# Interface mutations in a minibinder against a DNA binding protein

Target, a DNA binding protein: MIFTNEVKAEMEKKHITKSDLARATGYSYQHIYDLLAGQRRWNEVSIEKVCKVLELEIKVIPKKRGA

Starting minibinder: SPREEMRRKLRRLALLLERLEEEDPDEEEEVNDEDDDEFEGNFDGMGIDDLFDYFTWLLEEARAAPPNSAKRRRIIRQARRVRRRLQELIDQL

Structure prediction before any mutation:
Amino acid sequence: MIFTNEVKAEMEKKHITKSDLARATGYSYQHIYDLLAGQRRWNEVSIEKVCKVLELEIKVIPKKRGA
Amino acid sequence: SPREEMRRKLRRLALLLERLEEEDPDEEEEVNDEDDDEFEGNFDGMGIDDLFDYFTWLLEEARAAPPNSAKRRRIIRQARRVRRRLQELIDQL
């Protein structure tokens, strides 16, 4: 999933560990581990919490309508 | 060497665990009523780096849990399992 890869990249860039993310979001370590391993689905709440901690913003960009 | 660095890191974390165990001596109780809560999860798929990270998280959670609580004892038991697994993996390198 593209979002998971962006989260991992930002964590690496900022030197944020899974334990750091768990503490900052209030999720358990296992919850964070499962999200990042693809064993748990992201939902609106988990996306918002993780994006807030990592200072990520999700934008929906409309596709162009043909040239 | 990388292996010696990992052994030193494990010793430092293991000392923190020993201090927690001294503060909360083992009481023999059945404390498991919900099996896969946040402190009894399967960690067999975790590599050494993830296990060190998890170990650190568990130690911090144990420190934050109420002293002499069933919760703290559950966390300490999981931390012991993680320590043993780390030792096994490092010894196999």

All structures and binding outcomes described here are computed predictions, not measurements.

## Round 1: p.Asp50Glu, p.Asp53Gln, p.Glu60Met

The starting design is the first reference. In its helix 2, Asp50 and Glu60 form salt bridges with target Lys18 and Arg23, respectively, while Asp53 hydrogen-bonds to target Ser19, Tyr29 and the Lys18 backbone.

The variant is likely to bind far less avidly than the reference. No reliable pose emerges. Longer side chains at 50 and 53 may disrupt closely spaced polar contacts, although the mutations cannot be separated.

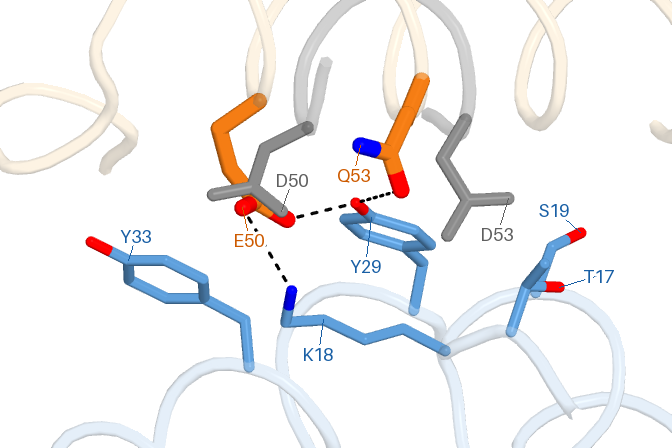
p.Asp50Glu and p.Asp53Gln (old side chains gray, new orange) near target Lys18, Ser19 and Tyr29 (blue). In every panel, a dashed line is a polar contact in that particular model; the text follows the consensus of the predictions, so the two can differ.

## Round 2: p.Thr56Asp

Binder Thr56, in helix 2, has no persistent target contact.

With aspartate here, predicted affinity is higher, and the variant becomes the reference. Asp56 only grazes target Arg23, so charge attraction is a likelier explanation than packing.

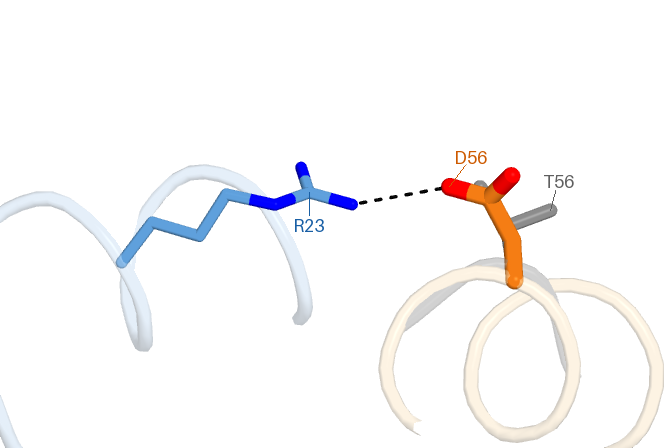
p.Thr56Asp near target Arg23.

## Round 3: p.Phe39Trp, p.Trp57Leu, p.Gln78Thr

Trp57, in binder helix 2, rests against target Ser19, Ala22, Ser28 and Tyr29. Binder loop residue Phe39 brushes target Gln30, and Gln78 in helix 3 has no steady partner.

These mutations make modelled binding much weaker. Leu57 retains only target Tyr29, while Trp39 and Thr78 make no lasting contact. Leucine probably cannot cover the surface that the broad indole ring spans.

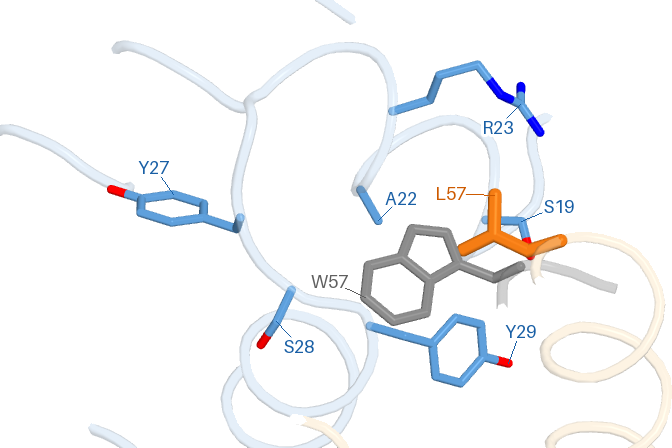
p.Trp57Leu near target Ser19, Ala22, Ser28 and Tyr29.

## Round 4: p.Asp37Ala, p.Glu38Asp, p.Asp53Gly

In the binder loop, Asp37 has no stable contact and Glu38 lies against target Ser28. Binder Asp53 hydrogen-bonds to target Lys18, Ser19 and Tyr29.

The predicted outcome is a loss of binding. Neither Ala37 nor Asp38 engages the target, Gly53 lacks the hydrogen bonds, and Trp57 leaves target Ser19 and Ala22. Removing the carboxylate at 53 plausibly loosens this patch, despite a new hydrogen bond from binder Asp50 to target Tyr29.

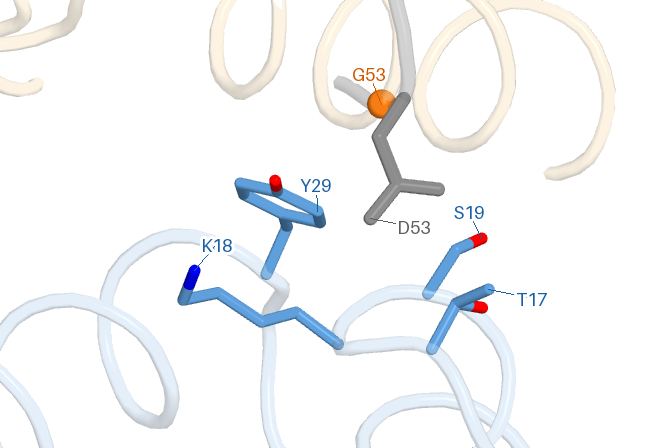
p.Asp53Gly near target Lys18, Ser19 and Tyr29.

## Round 5: p.Glu38Pro, p.Tyr54His, p.Glu60Asp

Binder Glu38 contacts target Ser28. In helix 2, Tyr54 packs against target Tyr29, and Glu60 now only skims target Arg23.

Grafting these mutations onto the reference improves its predicted grip, and all three are carried forward. Pro38 makes a backbone hydrogen bond with target Ser28, His54 keeps the Tyr29 packing, and Asp60 forms a salt bridge with target Arg23, although Asp53 loses its bond to target Lys18. Proline may stiffen the loop and aspartate may position its charge better, but neither effect is isolated.

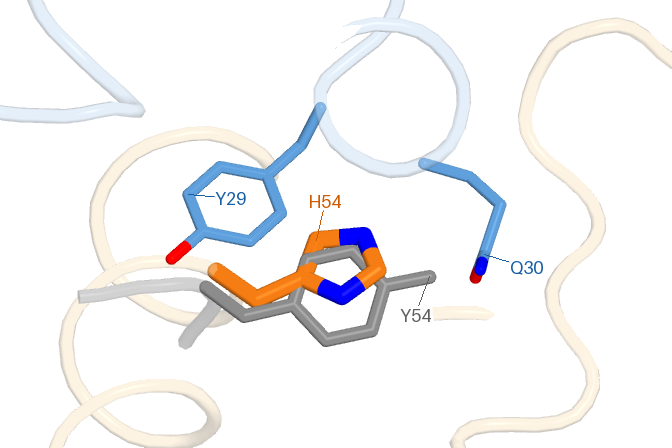
p.Tyr54His near target Tyr29 and Gln30.

## Round 6: p.Gly41Glu, p.Met46Leu, p.His54Tyr

In the binder loop, Gly41 grazes target Gln30 and Met46 spans target Tyr29 and Tyr33. Binder His54 also meets Tyr29.

Computed binding moves sharply downward from the reference. Glu41 packs against target Gln30 and Tyr54 keeps Tyr29, but Leu46 reaches only target Tyr33, which loses contacts with binder Gly45 and Asp50. Branched leucine may lack the reach to bridge both rings.

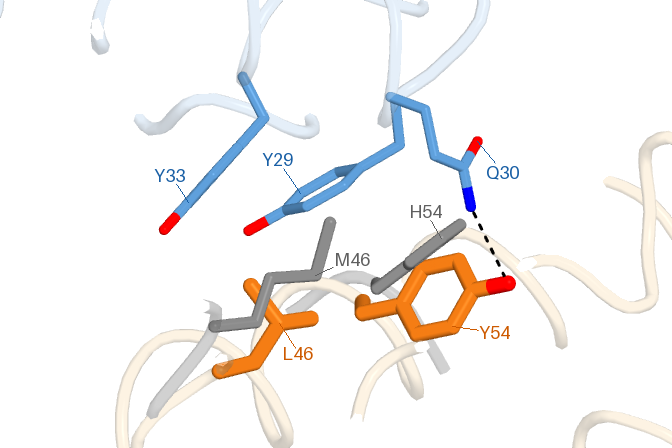
p.Met46Leu and p.His54Tyr near target Tyr29, Gln30 and Tyr33.

## Round 7: p.Asp44Glu, p.His54Met, p.Asp56Asn

Binder loop residue Asp44 has no steady partner, His54 sits against target Tyr29, and Asp56 now forms a salt bridge with target Arg23.

This variant is expected to bind much less avidly. Glu44 brushes target Tyr33 and Met54 preserves the packing, but Asn56 disengages and Asp53 loses part of its hold on target Ser19. The missing charge may contribute, and new loop contacts with target Gln30 apparently do not compensate.

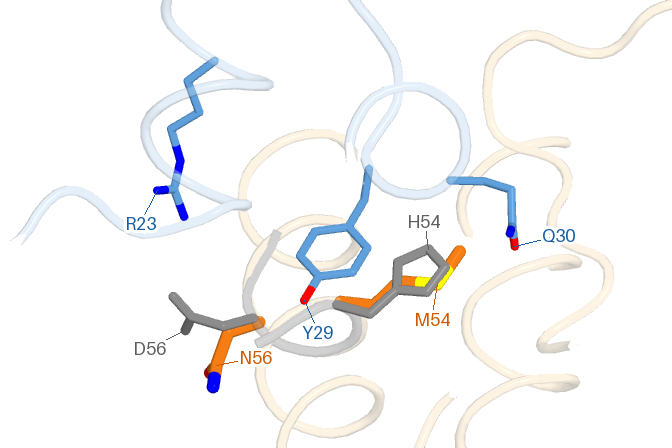
p.His54Met and p.Asp56Asn near target Arg23 and Tyr29.

## Round 8: p.Phe43His, p.Asp53Tyr, p.His54Trp

Binder loop residue Phe43 lightly contacts target Gln30. Binder Asp53 hydrogen-bonds to target Ser19 and Tyr29, with His54 packed against the latter.

Predicted affinity is far lower than the reference's, and the binder cannot be placed reliably. Two bulky rings probably crowd target Tyr29 while removing the aspartate's hydrogen bonds.

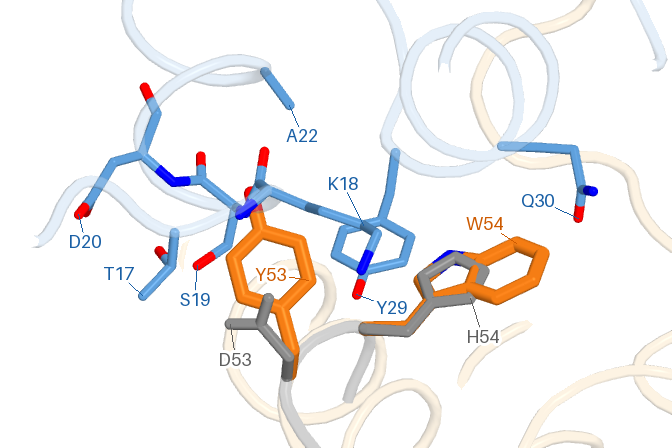
p.Asp53Tyr and p.His54Trp, overlaid on the reference pose, near target Ser19 and Tyr29.

## Round 9: p.Phe43Tyr, p.Asp44Asn, p.Trp57Tyr

Binder Phe43 skims target Gln30, Asp44 is unengaged, and Trp57 covers target Ser19, Ala22, Ser28 and Tyr29.

The mutations weaken predicted binding greatly, leaving no well-defined pose. A smaller aromatic ring may be insufficient at 57, though the loop changes could also be responsible.

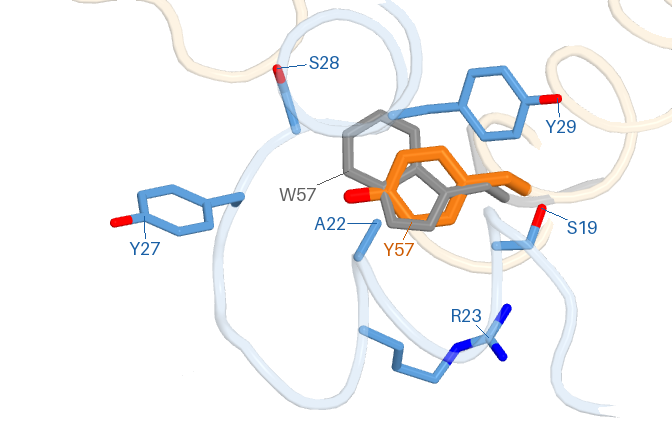
p.Trp57Tyr near target Ser19, Ala22, Ser28 and Tyr29.

## Round 10: p.Gly45Lys, p.Met46Glu, p.Asp50Glu

The backbone of binder Gly45 hydrogen-bonds to target Tyr33. Binder Met46 and Asp50 each contact target Tyr29 and Tyr33, and Asp50 also pairs with target Lys18.

The computed result is a loss of binding. Glu50 keeps the salt bridge, but Lys45 loses the hydrogen bond and Glu46 loses target Tyr29. Charged side chains seem poorly suited to this aromatic surface.

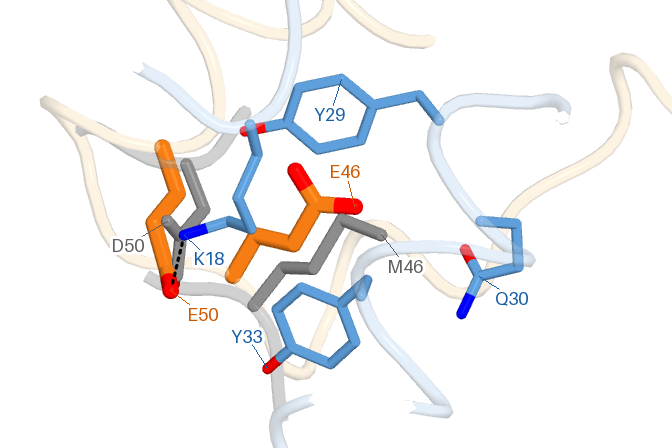
p.Asp50Glu and p.Met46Glu near target Lys18, Tyr29 and Tyr33.

## Round 11: p.Gly45Asn, p.Met46Ile, p.His54Tyr

Binder Gly45 bonds to target Tyr33, His54 contacts target Tyr29, and Met46 touches both.

Introducing these mutations greatly loosens the modelled grip. Asn45 retains the backbone bond and Tyr54 adds a hydrogen bond to target Gln30, but Ile46 misses target Tyr29. As in round 6, a branched residue at 46 accompanies tyrosine at 54, so either could be at fault.

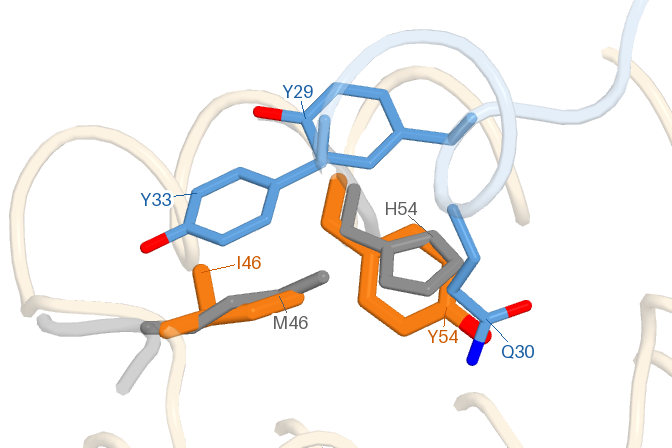
p.Met46Ile and p.His54Tyr near target Tyr29, Gln30 and Tyr33.

## Round 12: p.Asn42Lys, p.Gly45Leu, p.Asp56Ser

Binder loop residue Asn42 grazes target Gln30, Gly45 bonds to target Tyr33, and Asp56 pairs with target Arg23.

Predicted binding falls steeply. Lys42 gains packing with target Tyr33, a salt bridge with target Asp34 and a hydrogen bond with target Gln39. However, Leu45 disengages, Ser56 cannot form the salt bridge, and Met46 leaves target Tyr29. The loop appears to rearrange, sacrificing more valuable contacts than it gains.

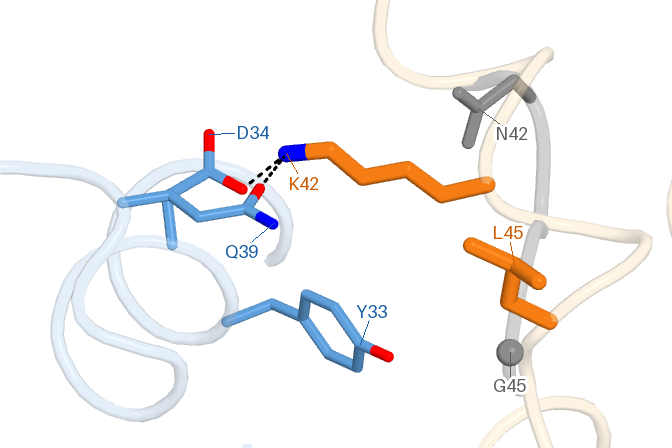
p.Asn42Lys and p.Gly45Leu near target Tyr33, Asp34 and Gln39, with the reference binder overlaid on the new pose.

## Round 13: p.Pro38Thr, p.Asn42Ser, p.Trp57Glu

Binder Pro38 bonds through its backbone to target Ser28, Asn42 brushes target Gln30, and Trp57 covers the patch around target Ala22 and Tyr29.

The variant is likely to bind far less avidly, and no dependable pose is found. Exchanging the indole for a small charged group probably removes central packing, consistent with rounds 3 and 9.

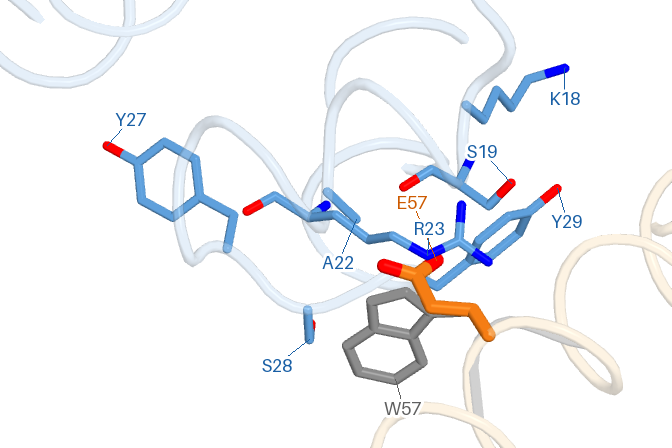
p.Trp57Glu, overlaid on the reference pose, near target Ser19, Ala22 and Tyr29.

## Round 14: p.Glu40Asp, p.Gly45Ser, p.Asp53Trp

Binder loop residue Glu40 has no lasting contact. Gly45 hydrogen-bonds to target Tyr33, and Asp53 to target Ser19 and Tyr29.

Computed affinity is much lower, and the binding mode is unresolved. Tryptophan at 53 presumably neither fits the aspartate's space nor replaces its hydrogen bonds.

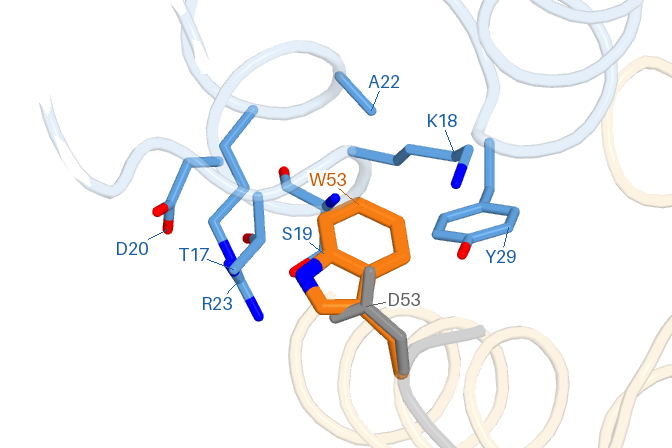
p.Asp53Trp, overlaid on the reference pose, near target Ser19 and Tyr29.

## Round 15: p.Met6Gln, p.Asp24Asn, p.Phe43Ile

Binder Met6 in helix 1 and Asp24 in the loop make no steady target contact, while Phe43 skims target Gln30.

These mutations make predicted binding stronger, and all three enter the reference. Ile43 still only grazes Gln30, and Gln6 and Asn24 remain unengaged. The contacts do not explain the gain.

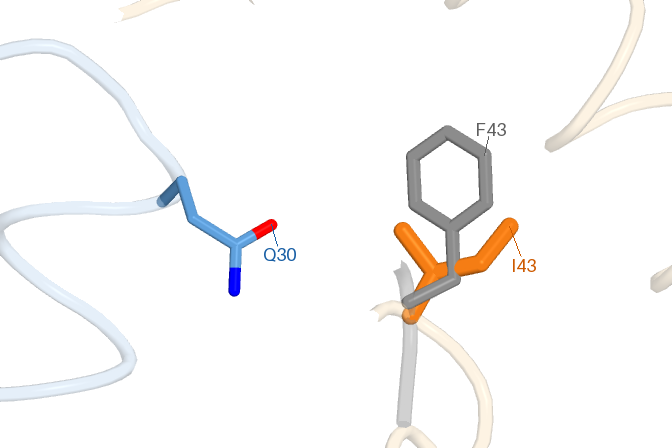
p.Phe43Ile near target Gln30.

## Round 16: p.Glu40Arg

Glu40, in the binder loop, has no persistent target partner.

The predicted outcome of reversing its charge is a loss of binding. Binder Arg40 brushes target Gln30, and Gly45 loses its bond to target Tyr33. Target Arg23 gains a salt bridge with binder Asp56 but loses packing with Trp57. The effect may be indirect, through a shift of the loop.

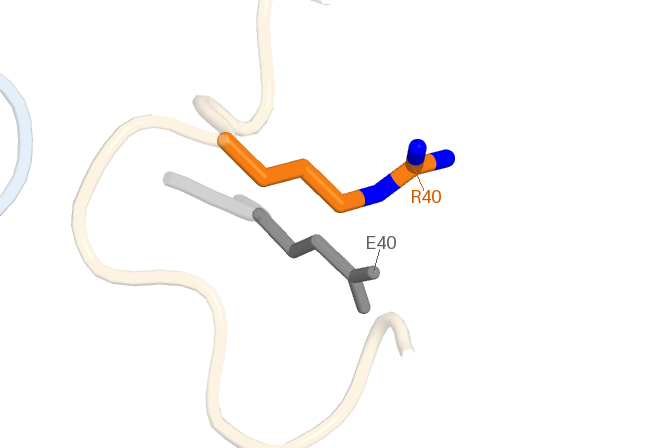
p.Glu40Arg, with no target residue close enough to draw.

## Round 17: p.Glu22Ala, p.Arg72Gln, p.Leu93Ala

Binder Glu22 in helix 1, Arg72 in helix 3 and the terminal Leu93 all lack stable target contacts.

Adding these mutations leaves the predicted grip essentially unchanged, and the reference is retained. The replacements are likewise unengaged, which probably explains their neutrality.

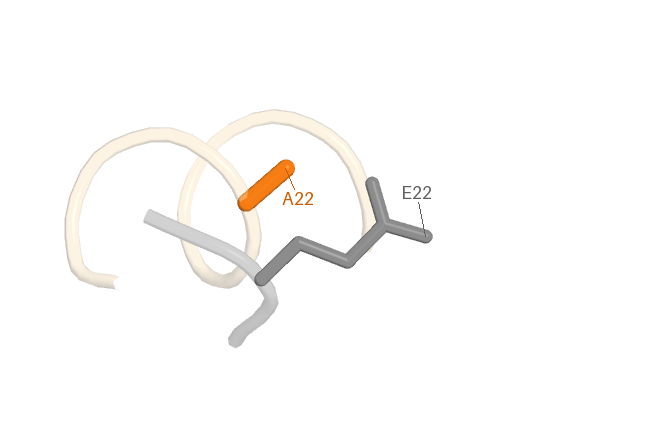
p.Glu22Ala, with no target residue close enough to draw.

## Final design and target preferences

The best design carries p.Met6Gln, p.Asp24Asn, p.Glu38Pro, p.Phe43Ile, p.Tyr54His, p.Thr56Asp and p.Glu60Asp. It is predicted to bind far better than the starting design, with a confidently modelled interface.

Final sequence: SPREEQRRKLRRLALLLERLEEENPDEEEEVNDEDDDPFEGNIDGMGIDDLFDHFDWLLDEARAAPPNSAKRRRIIRQARRVRRRLQELIDQL

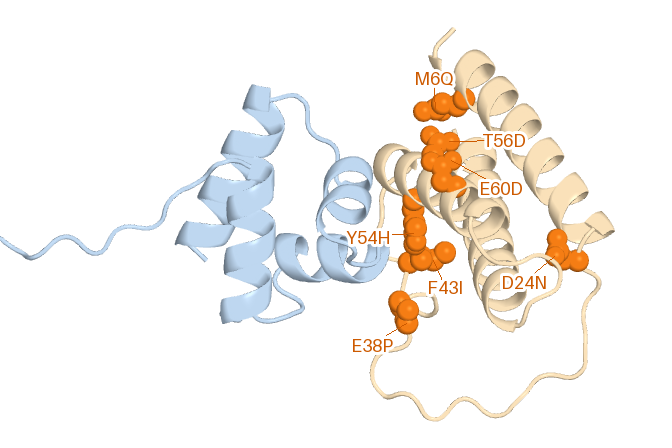
The final complex, with the target pale blue, the binder pale orange and mutated side chains as orange spheres.

The predictions favor a binder that surrounds target Tyr29, though most positional preferences are inferred from combined mutations. In helix 2, this means a compact hydrogen-bonding aspartate at 53, histidine at 54 and a broad tryptophan at 57. Acidic residues suit the flanks, with Asp50 facing target Lys18, and Asp56 and Asp60 near target Arg23, although only Asp60 forms that salt bridge in the final model.

In the loop, the favored arrangement has flexible, unbranched Met46 across target Tyr29 and Tyr33. Binder Pro38, Asn42 and Gly45 make backbone hydrogen bonds to target Ser28, Gln30 and Tyr33, respectively, and binder Asp36 pairs with target Arg40.

The predictions disfavor replacing Asp53 or Gly45, shrinking Trp57, neutralizing Asp56, and placing branched or acidic residues at 46 or arginine at binder position 40. They give little reason to trade these features for new peripheral contacts.